# Substitutions in a nanobody against a phage portal protein

The starting design is a 113-residue nanobody, modelled against a face made mostly of strands on a Paenibacillus phage portal protein, possibly a single domain of it. All structures and binding effects here are model predictions, not experimental findings.

Target sequence: MISEDIKSGMLARLEELEPGYGRYNEQMPGDAQKPAFLVSLVDSTQQKEINRRYRRSMTFAIQFFPDPGSLTQRADCLRMGERLYSQLECVVSDNILYRGSGMKYEVVDEELQFNISFSIRLIHEQETVPSLMETIEQEGHIR

Starting design: DVQLQASGGGSVQAGGSLRLSCVASQNVSNFYLTGWYRQVPGSQRERVALIYNGNIKYAGSVEGRFTISRDNAKNSIYLQMNNLKPEDSAVYYCRANKLDFYWGQGTQVTVSS

Structure prediction before any mutation:
């Protein structure tokens, strides 16, 4: 459920950025009010490393639909793309910090398409992979 | 890398029909977004029809006249264009999104009065 935890953290961050905008997980109804975000998991891969360690890489798409009444919809999308670059560098869910990477966006026809990835390491004998992370002195904002 | 090859453009009289095809080098079910955009010289590309996560969206100017579909067995995306108008004249591009954003090379549609 790590992908759902990361997605929840992103949706919470988007709410902080724009509390009045719609936010949708995986599906957006045809009559959804705009402006709005739609967040989808679009790829998940897992590769075995050594010693029961695995690397899971997850890519999410964030679509932003600007206010249809705005006279500057393309500029609104470009500004949002730049804001997401800075505002999604770190995402927190259940006191775990996830660092975003591989960010890119494209604006076409006044819609923003934004991709972001997260890479995490897993250990299959999970007694040693705690849900409580290290203290703030070790990693700053983790925990 | 993903290759998208669009075809099916051409010249028609107003009121006519065309069917555009876009063949992908991968299974089209691998993409969360597939569809068609169009561009007139000097303008930005504009959305015509998209499929994403099972939802279909049309531009208002083409709704009721155009139909998008996918055929996963043929790795293809289609745009059936009926009751064509001169303002539909453009280069039509297919698109697919996953880890990166992919575009076809375009196919010209010309509608005469």
């Amino acid at each position: 459920m790590i992908s759902e935890d990361i997605k929840s953290g992103m949706l919470a961050r988007l709410e902080e950025l724009e509390p009045g905008y719609g936010r949708y997980n995986e599906q957006m109804p045809g009559d959804a009010q705009k402006p709005a975000f739609l967040v989808s998991l679009v790829d998940s891969t897992q590769q075995k490393e050594i010693n029961r360690r695995y690397r899971r890489s997850m890519t999410f798409a964030i679509q932003f639909f600007p206010d249809p009444g705005s006279l500057t919809q393309r500029a609104d999308c470009l500004r949002m793309g730049e804001r997401l670059y800075s505002q999604l560098e770190c995402v927190v869910s259940d006191n775990i910090l996830y660092r975003g990477s591989g960010m890119k966006y494209e604006v076409v026809d006044e819609e923003l398409q934004f991709n972001i990835s997260f890479s995490i390491r897993l250990i299959h004998e999970q007694e040693t992979v705690p849900s409580l992370m290290e203290t703030i002195e070790q990693e700053g904002h983790i925990r | 890398d993903v290759q998208l090859q669009a075809s099916g453009g051409g010249s028609v009289q107003a009121g006519g029909s065309l069917r555009l095809s876009c063949v992908a080098s991968q299974n089209v079910s691998n993409f969360y977004l597939t569809g068609w955009y169009r561009q007139v010289p000097g303008s930005q590309r504009e959305r015509v029809a998209l499929i994403y996560n099972g939802n279909i969206k049309y531009a208002g100017s083409v709704e009721g006249r155009f139909t998008i579909s996918r055929d996963n067995a043929k790795n293809s995306i289609y745009l059936q264009m009926n009751n064509l108008k001169p303002e539909d004249s453009a280069v039509y591009y297919c698109r697919a999104n996953k880890l990166d954003f992919y575009w076809g090379q375009g196919t010209q549609v010309t509608v005469s009065s």

Numbering runs sequentially along each chain rather than following an antibody scheme. The binder's CDR3 lies across target D43, T59, K104 to E106, Q113 and N115. CDR1 meets target V42, A61 and N115, CDR2 reaches L38 and S40, and the framework contacts E106, V108, D109 and E111.

Each round compares a substitution in the binder with the parent sequence, the best design up to that point.

## CDR3 and CDR1 against the strands

Problem 1. Binder L99, in CDR3, rests against target D43 and T59, and its backbone hydrogen-bonds to N115. Does L99->W weaken predicted binding?

Solution. Yes, greatly. Tryptophan still touches target T59 but loses D43, and the backbone bond goes to K104 instead of N115. The large ring probably fits poorly where leucine sat.

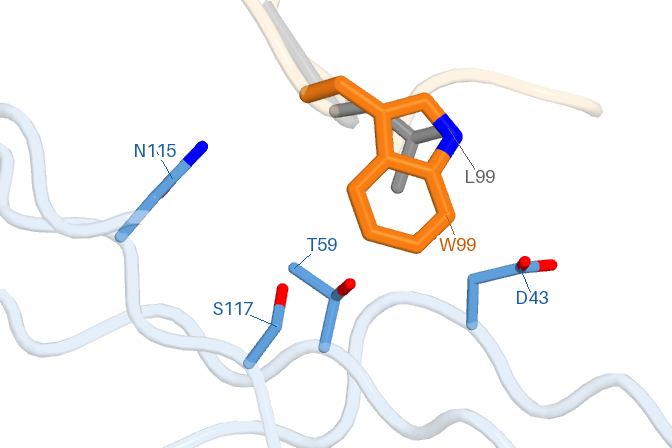
L99->W near target D43, T59 and N115, with the old side chain gray, the new one orange and target residues blue. Throughout, dashed lines are the polar contacts of just the one model drawn; the discussion ignores those that don't recur across predictions.

Problem 2. At the same leucine beside target D43 and T59, is L99->N predicted to be better, worse or the same?

Solution. Much worse, and the model cannot place the binder reliably. Asparagine is close to leucine in size but polar, which suggests that nonpolar character matters here as well as fit.

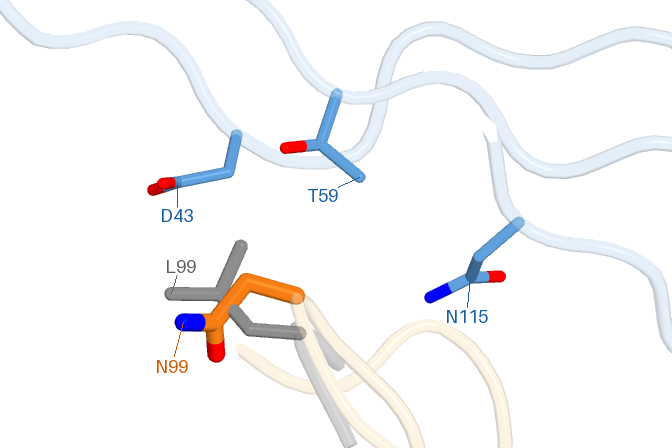
L99->N with target D43, T59 and N115.

Problem 3. Binder Y32, in CDR1, lies on target V42 and A61 and hydrogen-bonds to N115. Is predicted binding impaired by Y32->K?

Solution. Yes, severely, and no dependable pose emerges. Tyrosine offers a broad ring to a nonpolar patch. Lysine would presumably cover that patch poorly while bringing a charge to it.

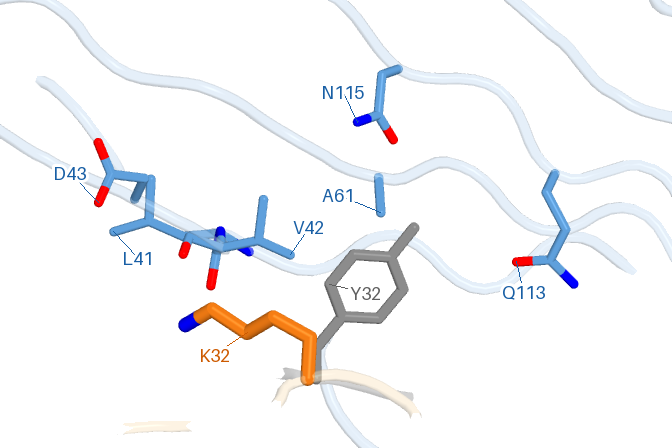
Y32->K laid onto the parent's pose, with target V42, A61 and N115.

## CDR2 and position 99

Problem 4. Binder N53, in CDR2, hydrogen-bonds to target S40. What consequence does N53->L have for predicted binding?

Solution. It becomes much stronger. Leucine gives up the hydrogen bond and settles against target V42, while binder Y32 gains packing against N115. Covering the nonpolar valine is probably worth more than a polar bond that water can replace. This variant becomes the parent sequence.

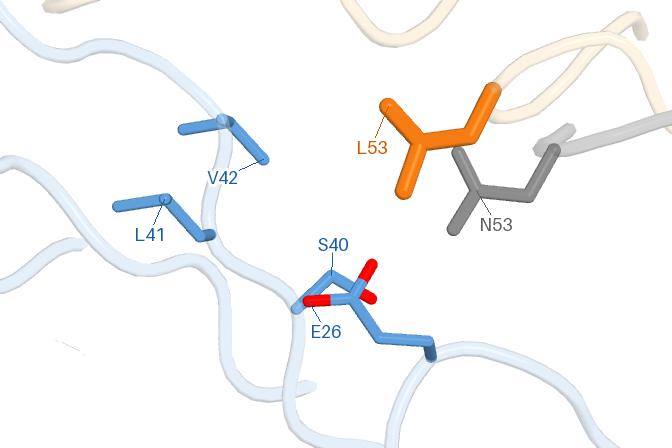
N53->L with target E26, S40, L41 and V42.

Problem 5. With L53 in place, binder L99 touches target T59 and keeps its backbone bond to N115. Does L99->W make this parent a weaker predicted binder?

Solution. Yes, it is weaker. The backbone bond survives this time, but the ring leans on target D43 instead of T59. Tryptophan loses in both backgrounds, again suggesting a poor fit.

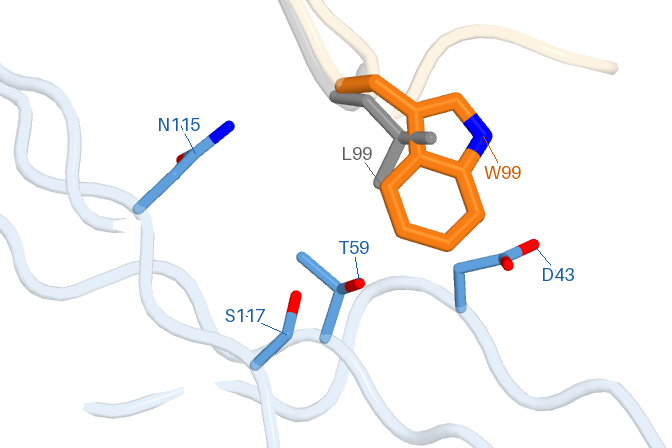
L99->W in the L53 background, with target D43, T59 and N115.

Problem 6. Binder N55, in CDR2, has no consistent contact with the target. Is N55->E predicted to be better, worse or the same?

Solution. Better. Glutamate makes no lasting contact either, so the contacts do not explain the gain. An effect on loop shape or longer-range electrostatics is possible. The parent sequence now carries both L53 and E55.

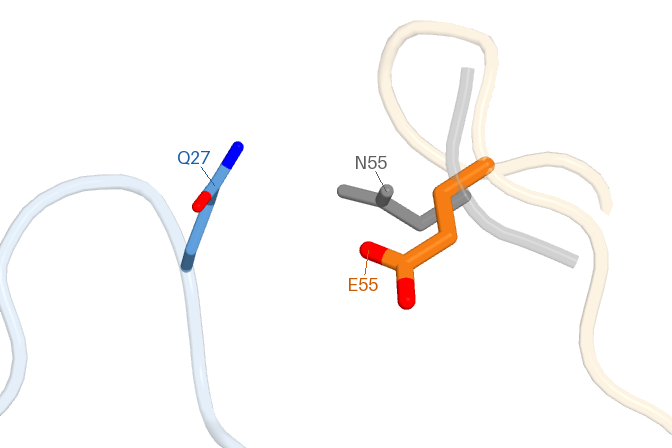
N55->E with target Q27.

## Along CDR3

Problem 7. Binder K98 began with a salt bridge to target D43, but in the present parent it makes only a backbone hydrogen bond to N115. Is predicted binding impaired by K98->N?

Solution. No, it is roughly preserved. The backbone bond remains, and binder W103 gains packing against target E106. Lysine's charge appears dispensable, but without a clear gain the parent keeps K98.

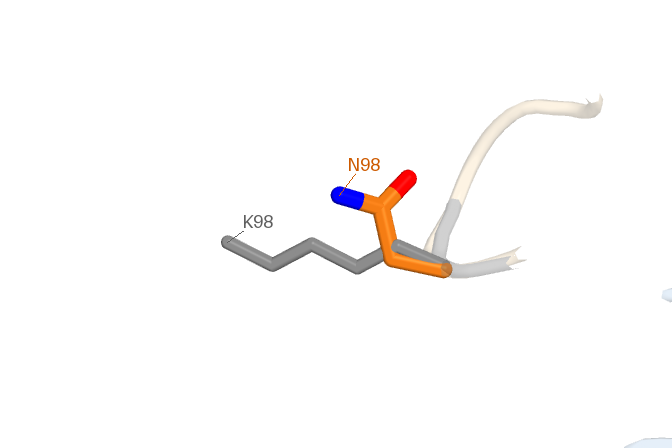
K98->N, with no target residue close enough to draw.

Problem 8. Binder L99 still sits against target T59, with its backbone bonded to N115. What does L99->K do to predicted binding?

Solution. Binding becomes much weaker. Lysine retains the backbone bond, loses the packing on target T59 and forms no salt bridge with nearby D43. A flexible, charged chain seems a poor replacement for leucine's compact nonpolar surface.

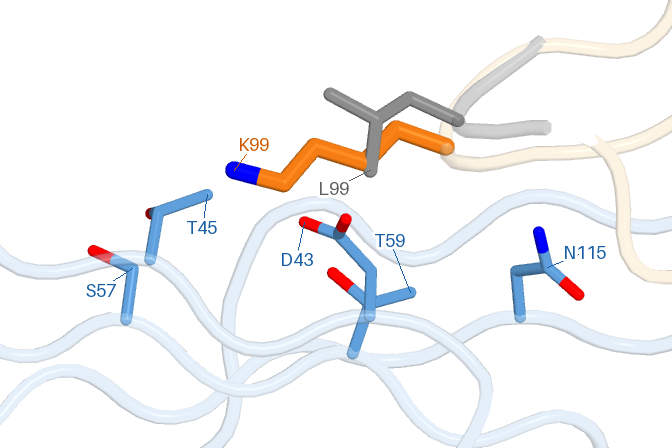
L99->K with target D43, T45, S57, T59 and N115.

Problem 9. Does L99->R, at that same contact with target T59, give a weaker predicted binder?

Solution. Yes, far weaker, with no trustworthy placement on the target. Together with tryptophan, asparagine and lysine, this suggests that the position needs both moderate size and nonpolar character.

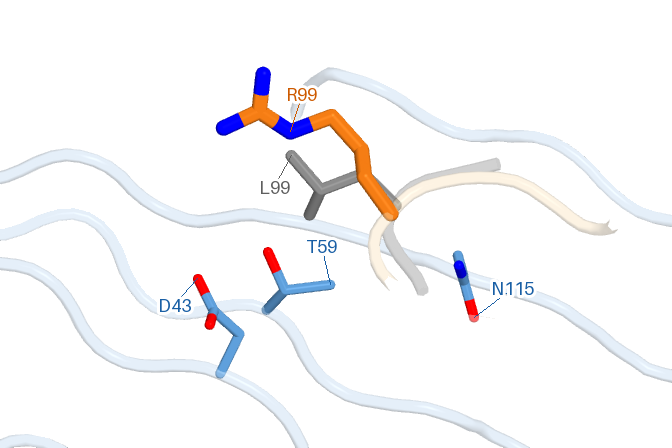
L99->R laid onto the parent's pose, with target D43, T59 and N115.

Problem 10. Binder R95 forms a salt bridge with target E106 and a hydrogen bond to Q113. Is R95->H predicted to improve, worsen or match the parent?

Solution. It is far worse. Histidine only hydrogen-bonds to target E106 and loses Q113. New contacts from binder Y52 to target Q63 and binder D100 to target K104 do not compensate. Being shorter and mostly neutral, histidine probably cannot sustain the charge pair.

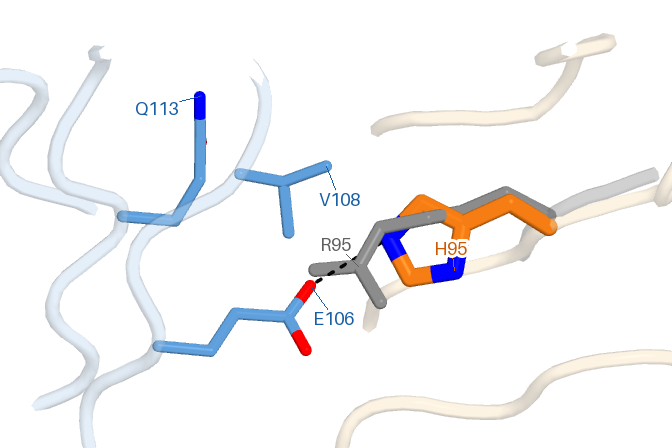
R95->H with target E106, V108 and Q113.

Problem 11. Is predicted binding impaired by R95->K, which replaces the same partner of target E106 and Q113?

Solution. No, it stays about the same. Lysine keeps the salt bridge but not the bond to target Q113, and binder Q44 gains a hydrogen bond to target E110. Set beside histidine, this points to a long, positive side chain as the main requirement. The parent retains R95.

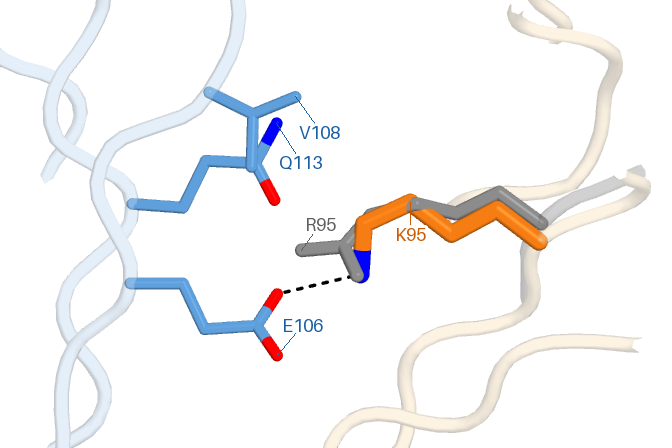
R95->K with target E106, V108 and Q113.

## Across the three loops

Problem 12. Binder T34, in CDR1, makes no persistent target contact. What consequence does T34->V have for predicted binding?

Solution. It becomes much weaker. Valine makes no lasting contact either, but binder R47 loses its hydrogen bond to the backbone of target D109. The two residues are similar in shape, so threonine's hydroxyl may help organize the binder's own surface, though the contacts do not establish this.

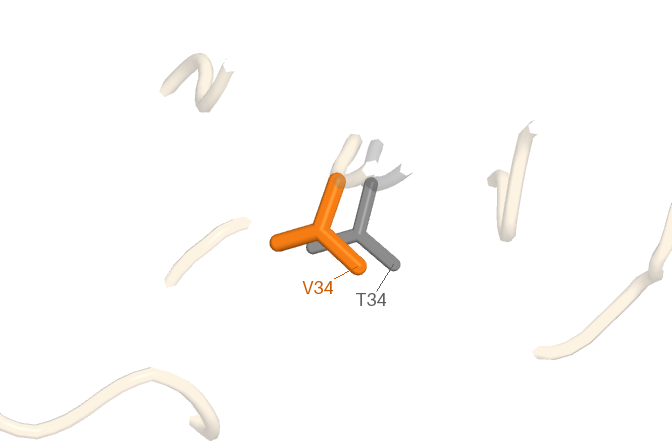
T34->V, with no target residue near enough to show.

Problem 13. Binder D100, in CDR3, forms a salt bridge with target K104. Does D100->R weaken predicted binding?

Solution. Yes, sharply, and the binder's position becomes uncertain. Reversing the charge would set arginine against the target's lysine, probably turning attraction into repulsion.

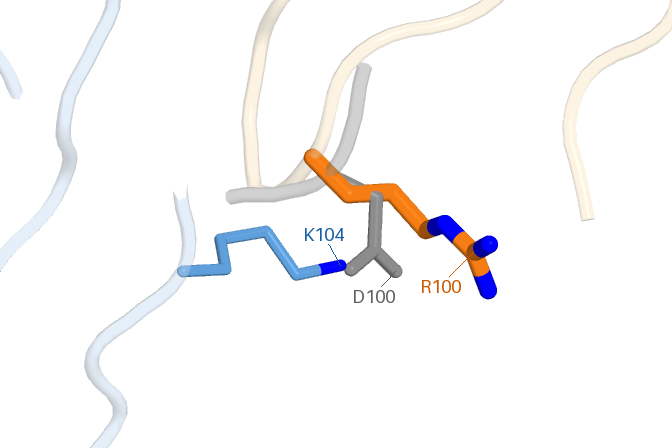
D100->R laid onto the parent's pose, with target K104.

Problem 14. Is D100->G, at the same salt bridge with target K104, predicted to be better, worse or the same?

Solution. Much worse, again without a reliable pose. Glycine brings no opposing charge, so repulsion alone cannot account for both results. Losing the acidic partner is the likely common cause, and glycine may also loosen the loop.

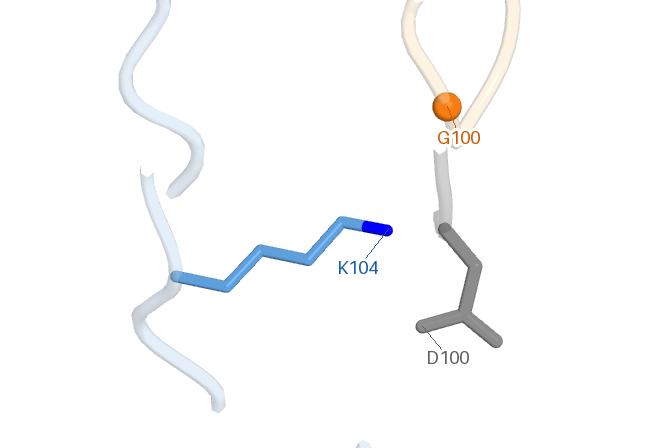
D100->G with target K104.

Problem 15. Binder Y32 now rests against target V42, A61 and N115, and hydrogen-bonds to the last. Is predicted binding impaired by Y32->P?

Solution. Yes, badly. The binder adopts a different pose, with proline touching target A12. Like lysine, proline lacks the aromatic ring and hydroxyl that appear to anchor CDR1, and it may also distort the backbone.

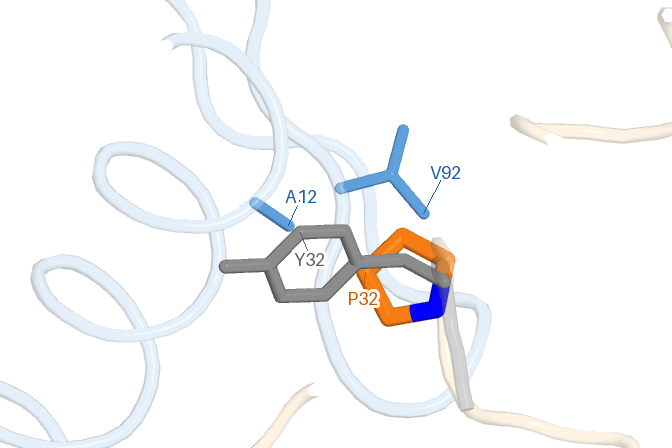
Y32->P with target A12 and V92, the parent binder laid onto the variant's pose.

Problem 16. Binder K98 contacts the target only through its backbone bond to N115. How does K98->Q affect predicted binding?

Solution. Binding becomes weaker, although that bond persists. Lost charge is an inadequate explanation, since neutral asparagine is tolerated here. The contacts do not reveal why the two amides differ.

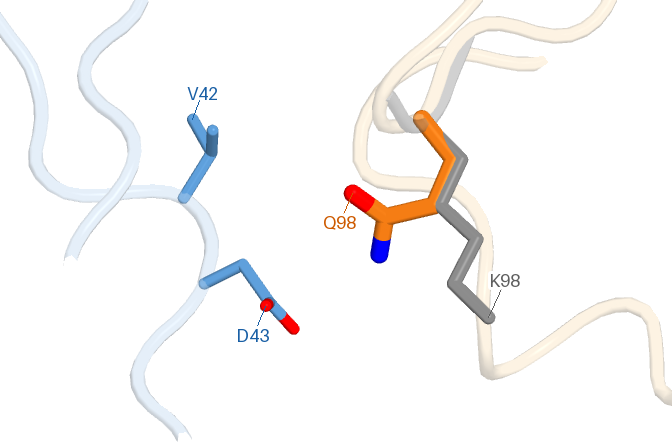
K98->Q with target V42 and D43.

Problem 17. Binder Y52, in CDR2, now lies against target S40 and Q63 and hydrogen-bonds to S40. Does Y52->H make a weaker predicted binder?

Solution. Yes, much weaker. Histidine touches and hydrogen-bonds to target Q63 but loses S40 entirely, and added packing between binder D100 and target K104 does not offset this. The smaller ring probably cannot span both sites as tyrosine does.

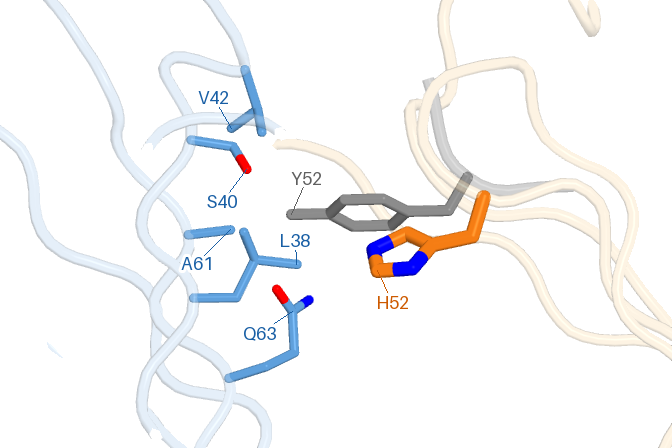
Y52->H with target L38, S40, V42, A61 and Q63.

## What this target wants

The best design carries N53->L and N55->E. It is predicted to bind much better than the starting design, with a confidently modelled interface.

Final design: DVQLQASGGGSVQAGGSLRLSCVASQNVSNFYLTGWYRQVPGSQRERVALIYLGEIKYAGSVEGRFTISRDNAKNSIYLQMNNLKPEDSAVYYCRANKLDFYWGQGTQVTVSS

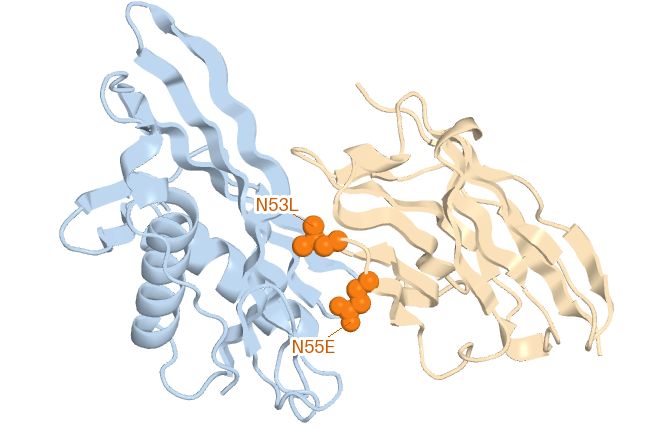
The whole final complex, with the target pale blue, the binder pale orange and side chains that differ from the start as orange spheres.

The predictions favor nonpolar cover over the target's strands: binder Y32 on V42 and A61, L53 on V42, and L99 on T59. They also favor tyrosine at binder position 52, bridging target S40 and Q63. Among the charges, they favor aspartate at binder position 100 opposite target K104, and arginine or lysine at 95 opposite E106.

The backbone of binder residues 98 and 99 holds target N115, with lysine or asparagine acceptable at 98. Binder T34 and E55 are preferred without any steady target contact. Binder Y37, R47, N97, F101 and W103 complete the modelled interface, but no round tests them.

The predictions argue against bulky, polar or positively charged replacements for binder L99, against removing the ring at 32 or the acid at 100, and against histidine at 52 or 95. Even the modest changes to valine at 34 and glutamine at 98 are predicted to cost binding.